The target is the DUF2218 domain-containing protein from Paracandidimonas soli.

Target sequence: MPQSIARYITNEPARLILRLCKHWGHRFEVSFDDSQGEVWFDPVRCRMRVVDDGLDVVLEGPDTEGVRRMAPIFDNHIRRMNREPLSEPAWEHKDD

Starting nanobody, numbered sequentially along the chain: QVQLQESGGGVVGPGGSLRLACAFSGRTFSDYTMAWFRQTPGEERDFVAAIWKRHGFTSYGDFVEGRFTITRDNAKNTVNLQMNFLKPEDTADYYCAATESNEITRDADYWGQGTQVTVSS

Modelled complex:
């Protein structure tokens, strides 16, 4: 299944999960805690996980273009949620 | 008003299997997202699995690693958790949860009483 993957460097990854899931929970189905989050954009699933130096993000869905187009949308939202500018993530796209 | 009743817990050896069930009553089952959480003493409840009311999508906690499968049966008003390749770390009280909202978290609207799963070494 196609995926787009990025790592965001941040010292507050749990805060970002909370803010993003609360924001998107108004429209989409979400699940989250301090270490992970999930948002269903239907048909693209977003999974977020706290890692040692920040936040890992996986976008996954049945359609390669749909998944890839969601990456800049996700990037735009996470940048608005963080107090400081985030480094530019290197999105990796897997077209399986 | 919503009532949840778990069953199927027990004691198994490492690598064993258990099938948990949760009976839902009191409201229209198909309006609810259903989930399983687990808890060990002194810890917060950890997310295990969810089956979403919309489209029947499923989600799993990372520690599941493909070993568990959540399903729902709207004709029987039940949600099940098939647990395979059980490890001692899976020992916990397992709770069924339900919500009408878009969010499944530790603050879900309704909870069952729990069923104990023990994986002996």
């Amino acid at each position: 299944m196609p995926q787009s993957i990025a790592r965001y460097i941040t010292n507050e990854p749990a805060r970002l999960i909370l803010r993003l899931c609360k924001h998107w929970g108004h429209r989409f189905e979400v699940s989250f805690d301090d270490s992970q989050g999930e948002v269903w954009f239907d048909p693209v699933r977003c999974r977020m996980r706290v890692v040692d130096d920040g936040l890992d993000v996986v976008l996954e869905g049945p359609d390669t273009e749909g998944v890839r187009r969601m990456a800049p949308i996700f990037d735009n939202h996470i940048r608005r949620m963080n107090r400081e500018p985030l480094s530019e993530p290197a999105w990796e796209h897997k077209d399986d | 008003q919503v009532q949840l009743q778990e069953s199927g817990g027990g004691v198994v050896g490492p690598g064993g299997s258990l099938r948990l069930a949760c009976a839902f009553s009191g409201r229209t089952f198909s309006d609810y997202t259903m989930a399983w959480f687990r808890q060990t003493p002194g810890e917060e409840r950890d997310f295990v699995a969810a089956i979403w009311k919309r489209h029947g999508f499923t989600s799993y906690g990372d520690f599941v690693e493909g070993r568990f499968t959540i399903t729902r049966d709207n004709a029987k008003n039940t949600v099940n958790l098939q647990m395979n390749f059980l490890k001692p770390e899976d020992t916990a009280d397992y709770y069924c949860a339900a919500t009408e909202s878009n969010e499944i978290t530790r603050d879900a609207d309704y909870w069952g009483q729990g069923t104990q799963v023990t994986v002996s070494s």

All structures and binding outcomes described here were predicted by computation, and none was measured in an experiment.

## Mutant 1: E103->I

The E103->I variant showed no gain and no loss in predicted binding. In the binder's CDR3, E103 had formed a salt bridge with target K22 and packed against V30. Isoleucine gave up the charge pair but lay against target G25, V30 and F32, while binder R54 gained a backbone hydrogen bond to target E29. These changes may have cancelled out, and the starting sequence remained the working design.

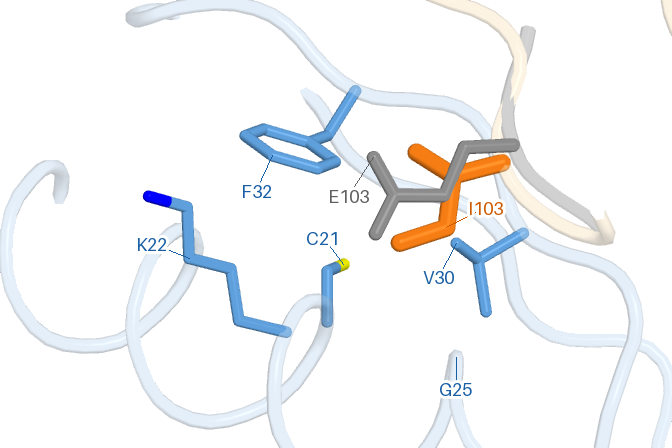
E103->I, with the old side chain in gray, the new one in orange, and target C21, K22, G25, V30 and F32 in blue. Dashes in these pictures mark polar contacts in a single prediction; some don't hold up in repeat predictions, and the text doesn't count them.

## Mutant 2: S59->G

S59->G was a probable impairment, and a large one by prediction. This CDR2 serine had hydrogen-bonded to target E38 and W40. Glycine has no hydroxyl to offer them, a plausible cause, although the mutant could not be placed reliably on the target.

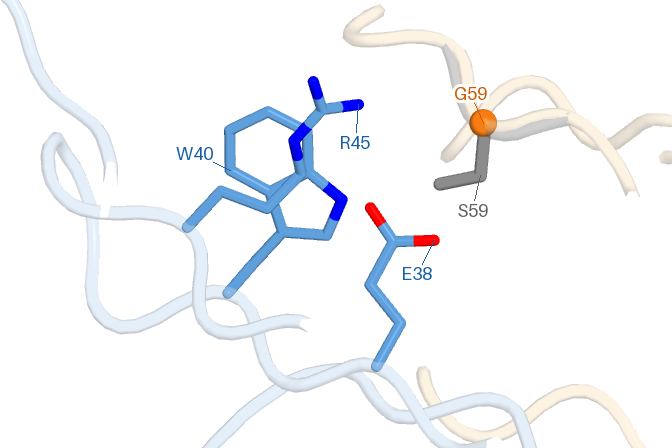
S59->G laid onto the earlier pose, beside target E38, W40 and R45.

## Mutant 3: R54->L

In simulations of the complex, the R54->L variant was predicted to bind less favorably than the working design. The CDR2 arginine had rested against target E29 and formed a salt bridge with D42. No dependable pose emerged, but a shorter, nonpolar side chain presumably suited these acidic loop residues poorly.

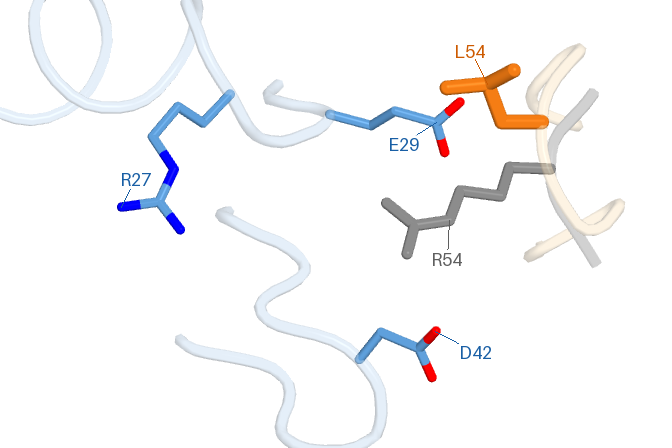
R54->L near target R27, E29 and D42.

## Mutant 4: I104->L

The I104->L variant was a keeper, predicted to bind the target better. This CDR3 position retained its backbone hydrogen bonds to target strand residues V30 and S31. The new contacts were in CDR2: binder R54 hydrogen-bonded to the backbone of target R27 and, through its own backbone, to E29, while binder H55 settled against target D42. Moving the side-chain branch away from the backbone may have let both loops seat better. The mutant became the working design.

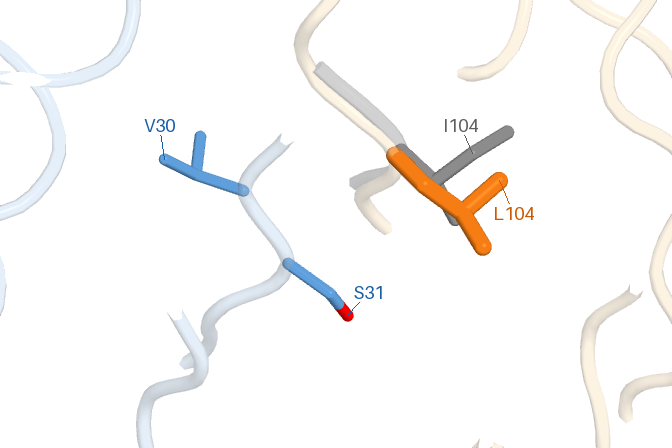
I104->L beside target V30 and S31.

## Mutant 5: F57->H and D107->N

F57->H with D107->N was a probable improvement in computed binding. In the working design, F57 of CDR2 had touched only target W40. Histidine kept that contact and added packing and a hydrogen bond with target D42, as suits a ring that is both aromatic and polar. Position 107 in CDR3 made no lasting target contact before or after, and binder L104 gained a backbone pairing with target F32. The contacts pointed toward H57, but neither replacement was tested alone. Both were carried into the working design.

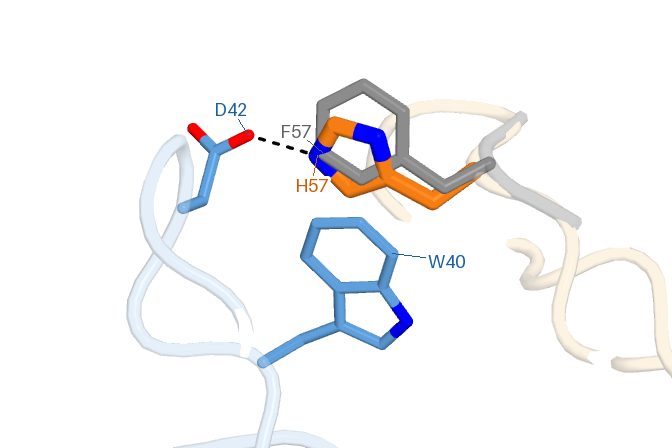
F57->H beside target W40 and D42.

## Mutant 6: W52->K and L104->F

In simulations, the variant with W52->K and L104->F was predicted to bind far less favorably than the working design. W52 in CDR2 had spread across target E29, V30, S31 and W40, while binder L104 had paired with the backbone of target V30 and F32 and leaned on S31. The mutant had no trustworthy pose. Either the loss of the broad tryptophan ring or the added bulk at 104 could have been responsible.

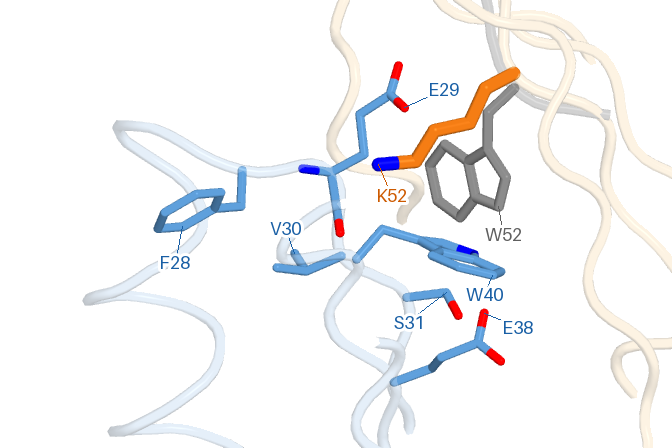
W52->K laid onto the earlier pose, among target E29, V30, S31 and W40.

## Mutant 7: H55->R and H57->T

The variant with H55->R and H57->T was dropped, with much worse predicted binding. Both CDR2 histidines had contacted target D42. In a different pose, binder R55 formed a salt bridge with target E29 and lay against W40, and binder T57 hydrogen-bonded to the same E29. These new bonds apparently did not compensate for the arrangement around D42.

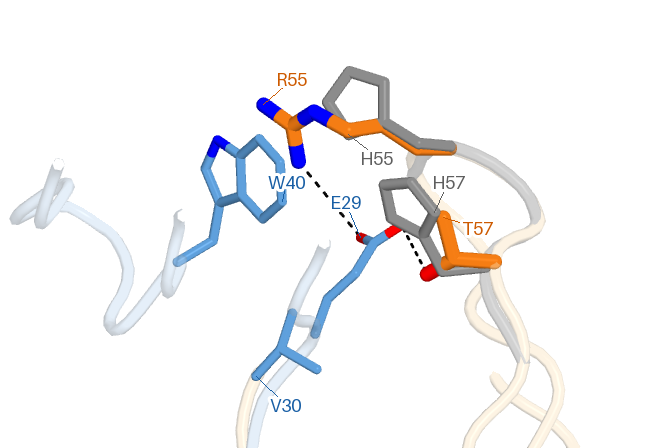
H55->R and H57->T near target E29, V30 and W40, with the old binder laid onto the new pose.

## Mutant 8: T33->S and L104->S

T33->S with L104->S was predicted to be a severe impairment. T33 in CDR1 had only grazed target E29, whereas L104 had sat at the center of CDR3's pairing with the target strand. That made the lost leucine the likelier cause, but the replacements were not separated and the mutant's placement was uncertain.

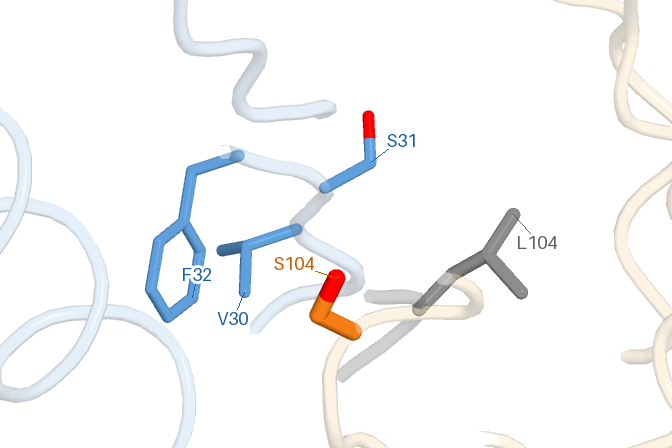
L104->S laid onto the earlier pose, beside target V30, S31 and F32.

## Mutant 9: R54->S

The R54->S variant was predicted to bind less favorably than the working design. Arginine had hydrogen-bonded to the backbone of target R27 and had both packed and bonded with E29. Serine only brushed E29, and the binder sat differently. Since leucine had also fallen short, this position seemed to need length and polarity together.

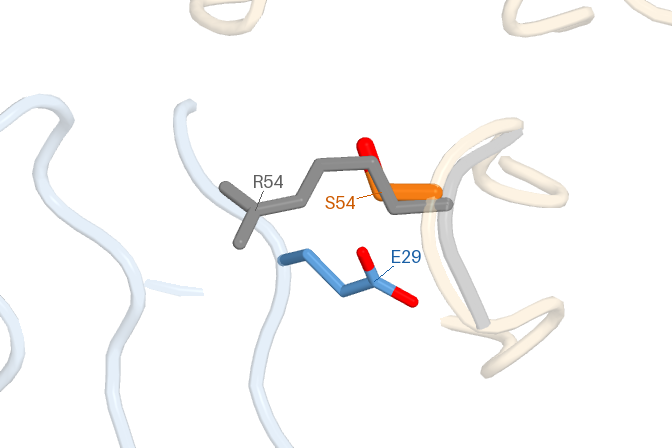
R54->S near target E29, with the old binder laid onto the new pose.

## Mutant 10: L104->A

The L104->A variant was discarded, as it was expected to bind far worse. The pose shifted, and the backbone at binder position 104 paired with target R27 instead of V30 and F32. Binder R54 also lost its contacts with target R27 and E29. Alanine can make the same backbone bonds as leucine, so the larger side chain probably helped hold CDR3 in register.

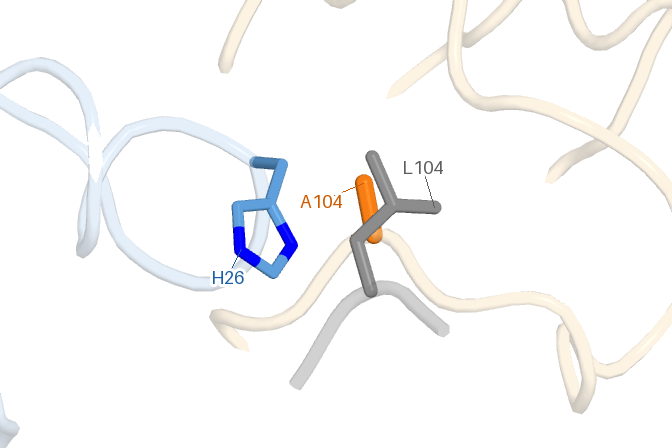
L104->A near target H26, with the old binder laid onto the new pose.

## Mutant 11: L104->I and R106->Q

L104->I with R106->Q was computed to be a large impairment. R106 in CDR3 had packed against target D33 and formed a salt bridge with it. Neutral glutamine found no stable partner, and in the altered pose binder I104 paired with the backbone of target R27. Isoleucine had supported the V30 pairing in the starting design, so the lost salt bridge plausibly contributed, along with the reversal of an earlier gain.

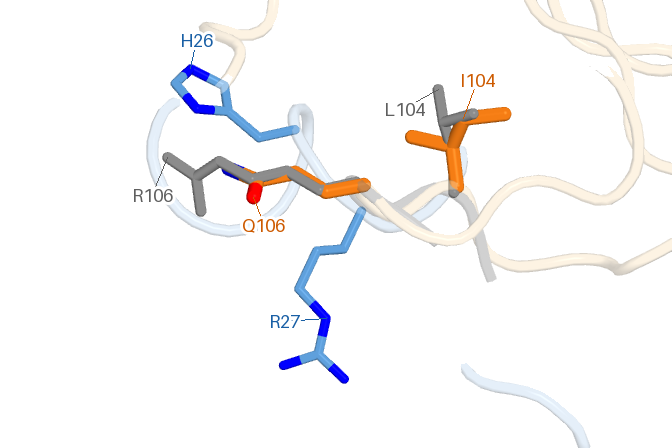
L104->I and R106->Q near target H26 and R27, with the old binder laid onto the new pose.

## Mutant 12: S59->N

In the modelled complex, the S59->N variant bound much less favorably than the working design. Asparagine kept the hydrogen bond to target W40 but merely pressed against E38, to which serine had also bonded. A small hydroxyl may have fitted between the two partners in a way the longer amide could not.

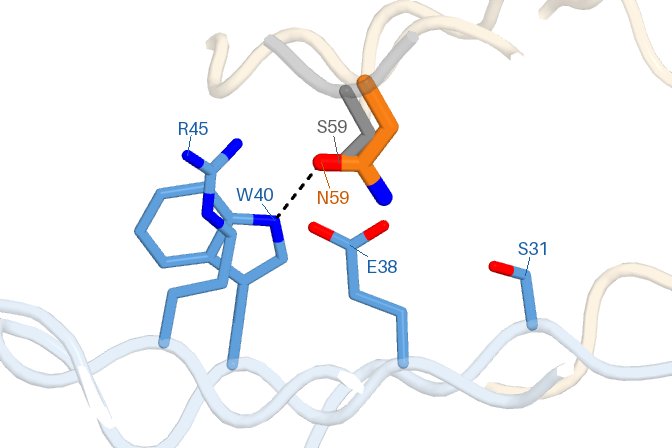
S59->N among target S31, E38, W40 and R45.

## Mutant 13: K53->Y

The K53->Y variant was dropped, with far weaker binding predicted. Both lysine and tyrosine made only glancing contact with target E29 from this CDR2 position, so the contacts did not explain the result. Losing a positive charge near an acidic residue was one possibility.

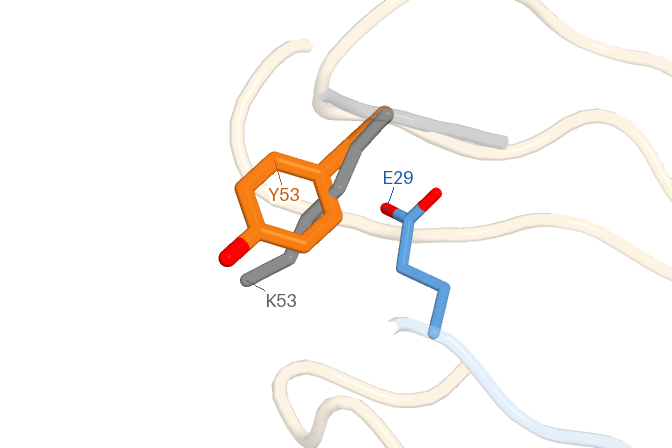
K53->Y near target E29.

## Mutant 14: H57->L and S59->L

H57->L with S59->L came out as a major predicted impairment. Binder H57 had hydrogen-bonded to target D42, and binder S59 to target E38 and W40. Leucine side chains can make none of these bonds, which probably mattered on such an acidic patch. No reliable pose was obtained, and the share of each replacement remained unknown.

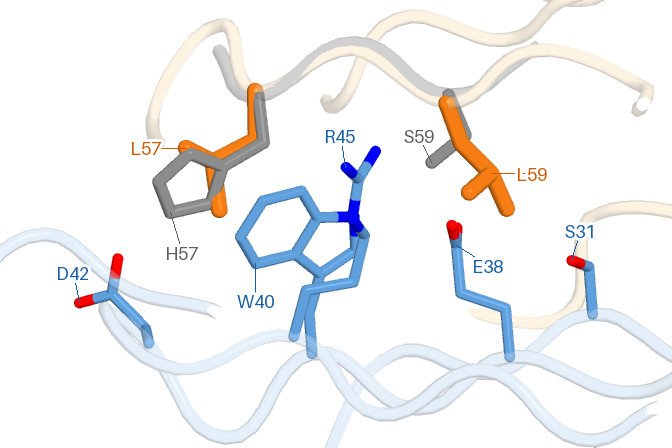
H57->L and S59->L laid onto the earlier pose, near target E38, W40 and D42.

## Mutant 15: E103->L

In simulations, the E103->L variant was predicted to bind less favorably than the working design. Glutamate by now lay against target K22, V30 and F32 as well as forming its salt bridge with K22. Leucine touched only target G25 and V30, although binder N102 gained packing against G25. Isoleucine, which broke even in the starting design, had also reached F32, so leucine may have offered too little in exchange for the charge pair.

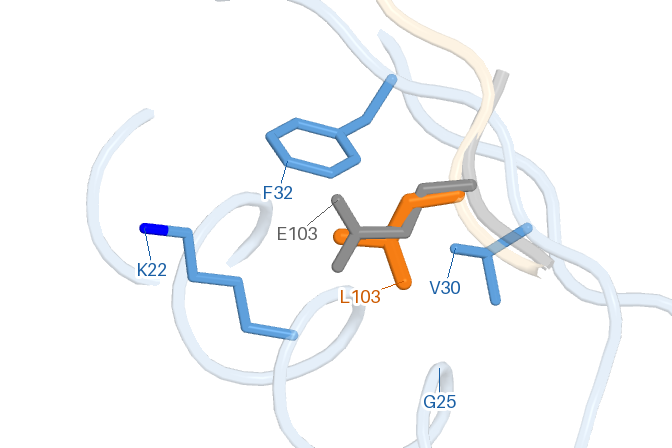
E103->L among target K22, G25, V30 and F32.

## Mutant 16: L104->F

The L104->F variant was set aside, with much poorer computed binding. Leucine had paired with the backbone of target V30 and F32 and rested on S31, while the mutant yielded no convincing pose. The ring may have been too bulky to lie along this strand. Because this replacement was so damaging alone, mutant 6 said little about W52->K.

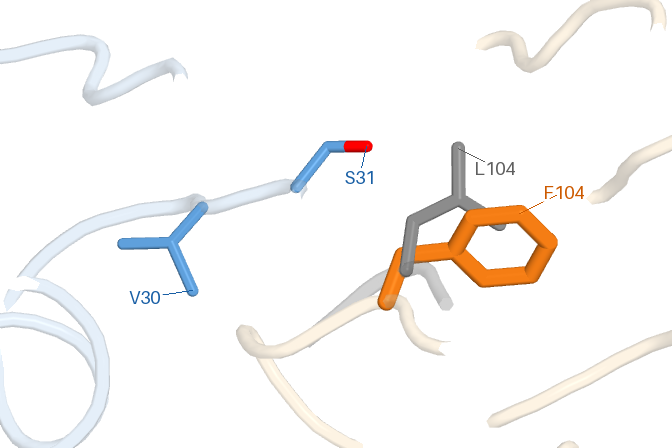
L104->F beside target V30 and S31.

## Mutant 17: E103->R

E103->R was a probable impairment in modelled binding. Arginine still lay against target K22 and V30 and hydrogen-bonded to the K22 backbone, but the salt bridge and the F32 contact were gone. Leucine had lost the same two, and here the positive charge beside a lysine may have added a cost.

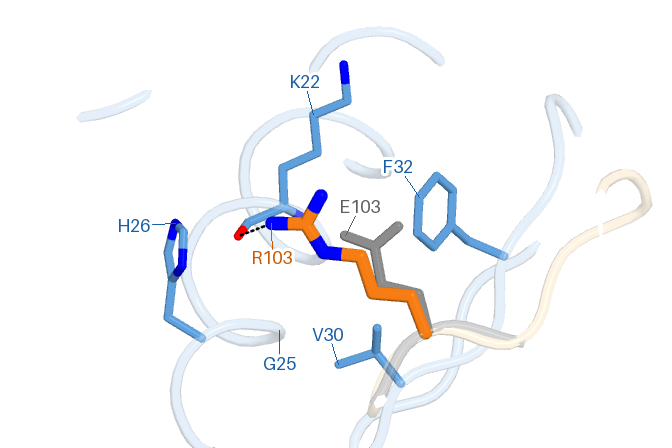
E103->R among target K22, G25, H26, V30 and F32.

## Mutant 18: T33->W

The T33->W variant was computed to bind far less favorably than the working design. Tryptophan packed against target E29, which threonine had scarcely reached, and new hydrogen bonds joined binder H55 to target D42 and the backbone of binder L104 to target S31. However, binder R54 lost its bond to target R27, and binder S59 its bond to target W40. The bulky CDR1 residue may have nudged CDR2 away from more valuable contacts.

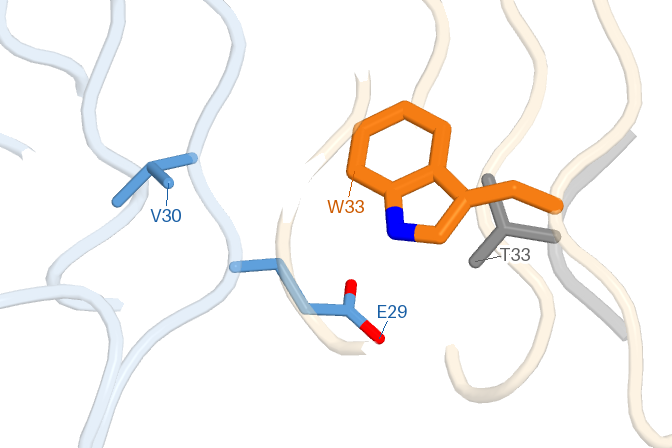
T33->W near target E29 and V30.

## Mutant 19: N102->A and R106->L

The variant with N102->A and R106->L was dropped, being predicted to bind far worse. N102 in CDR3 had hydrogen-bonded to the backbone of target G25, packed against F28 and paired with the V30 backbone. In a different pose, binder A102 touched target D42, and binder L106 had no steady contact to replace the salt bridge with target D33. Removing polar anchors from both ends of this stretch probably released it, though neither replacement was isolated.

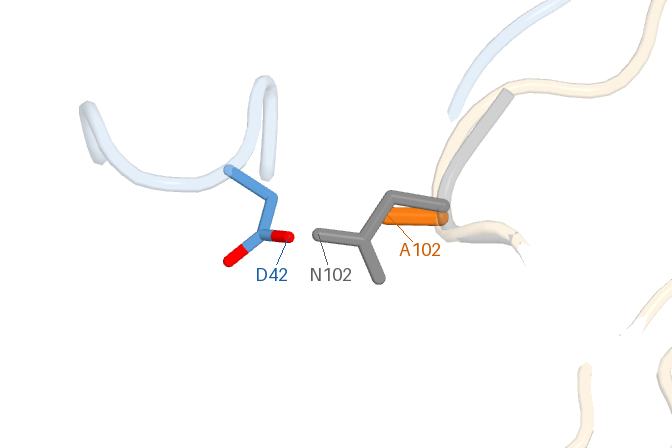
N102->A near target D42, with the old binder laid onto the new pose.

## The final design and the target's preferences

The best design was mutant 5, carrying I104->L, F57->H and D107->N. Its predicted binding was far better than that of the starting nanobody, and its interface was modelled with moderate confidence.

Final sequence: QVQLQESGGGVVGPGGSLRLACAFSGRTFSDYTMAWFRQTPGEERDFVAAIWKRHGHTSYGDFVEGRFTITRDNAKNTVNLQMNFLKPEDTADYYCAATESNELTRNADYWGQGTQVTVSS

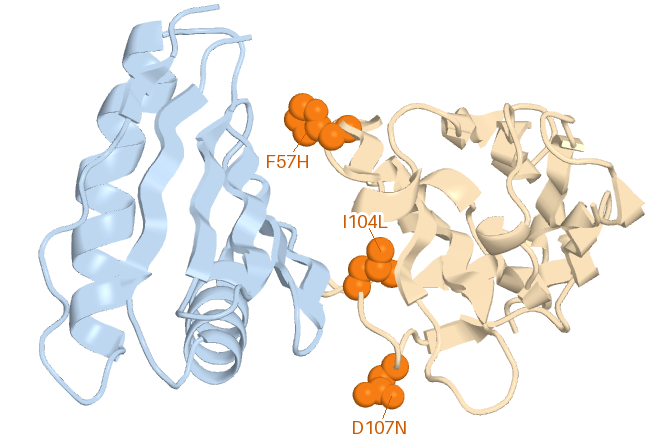
The final complex, with the target in pale blue, the binder in pale orange and the side chains that differ from the start as orange spheres.

The predictions favored a CDR3 paired backbone to backbone with the target strand at V30 and F32. Leucine served best at binder position 104, ahead of isoleucine and far ahead of alanine or phenylalanine. Around it, they favored keeping N102 for the target G25 backbone, an acidic E103 for target K22 and a basic R106 for target D33, although N102 and R106 were changed only in double mutants.

In CDR2, they favored a long hydrogen-bond donor at 54, histidines at 55 and 57 beside target D42 (again judged from double mutants), and a small hydroxyl at 59 for target E38 and W40. Binder W52 supplied broad aromatic packing but was never changed alone. Binder T105, against target F32, and framework D62, paired with target R49, went untested.

The changes the predictions argued against were large aromatics at the marginal positions 33 and 53, leucines in place of CDR2's polar contacts, charge reversal at 103, and anything that moved CDR3 out of register with the target strand.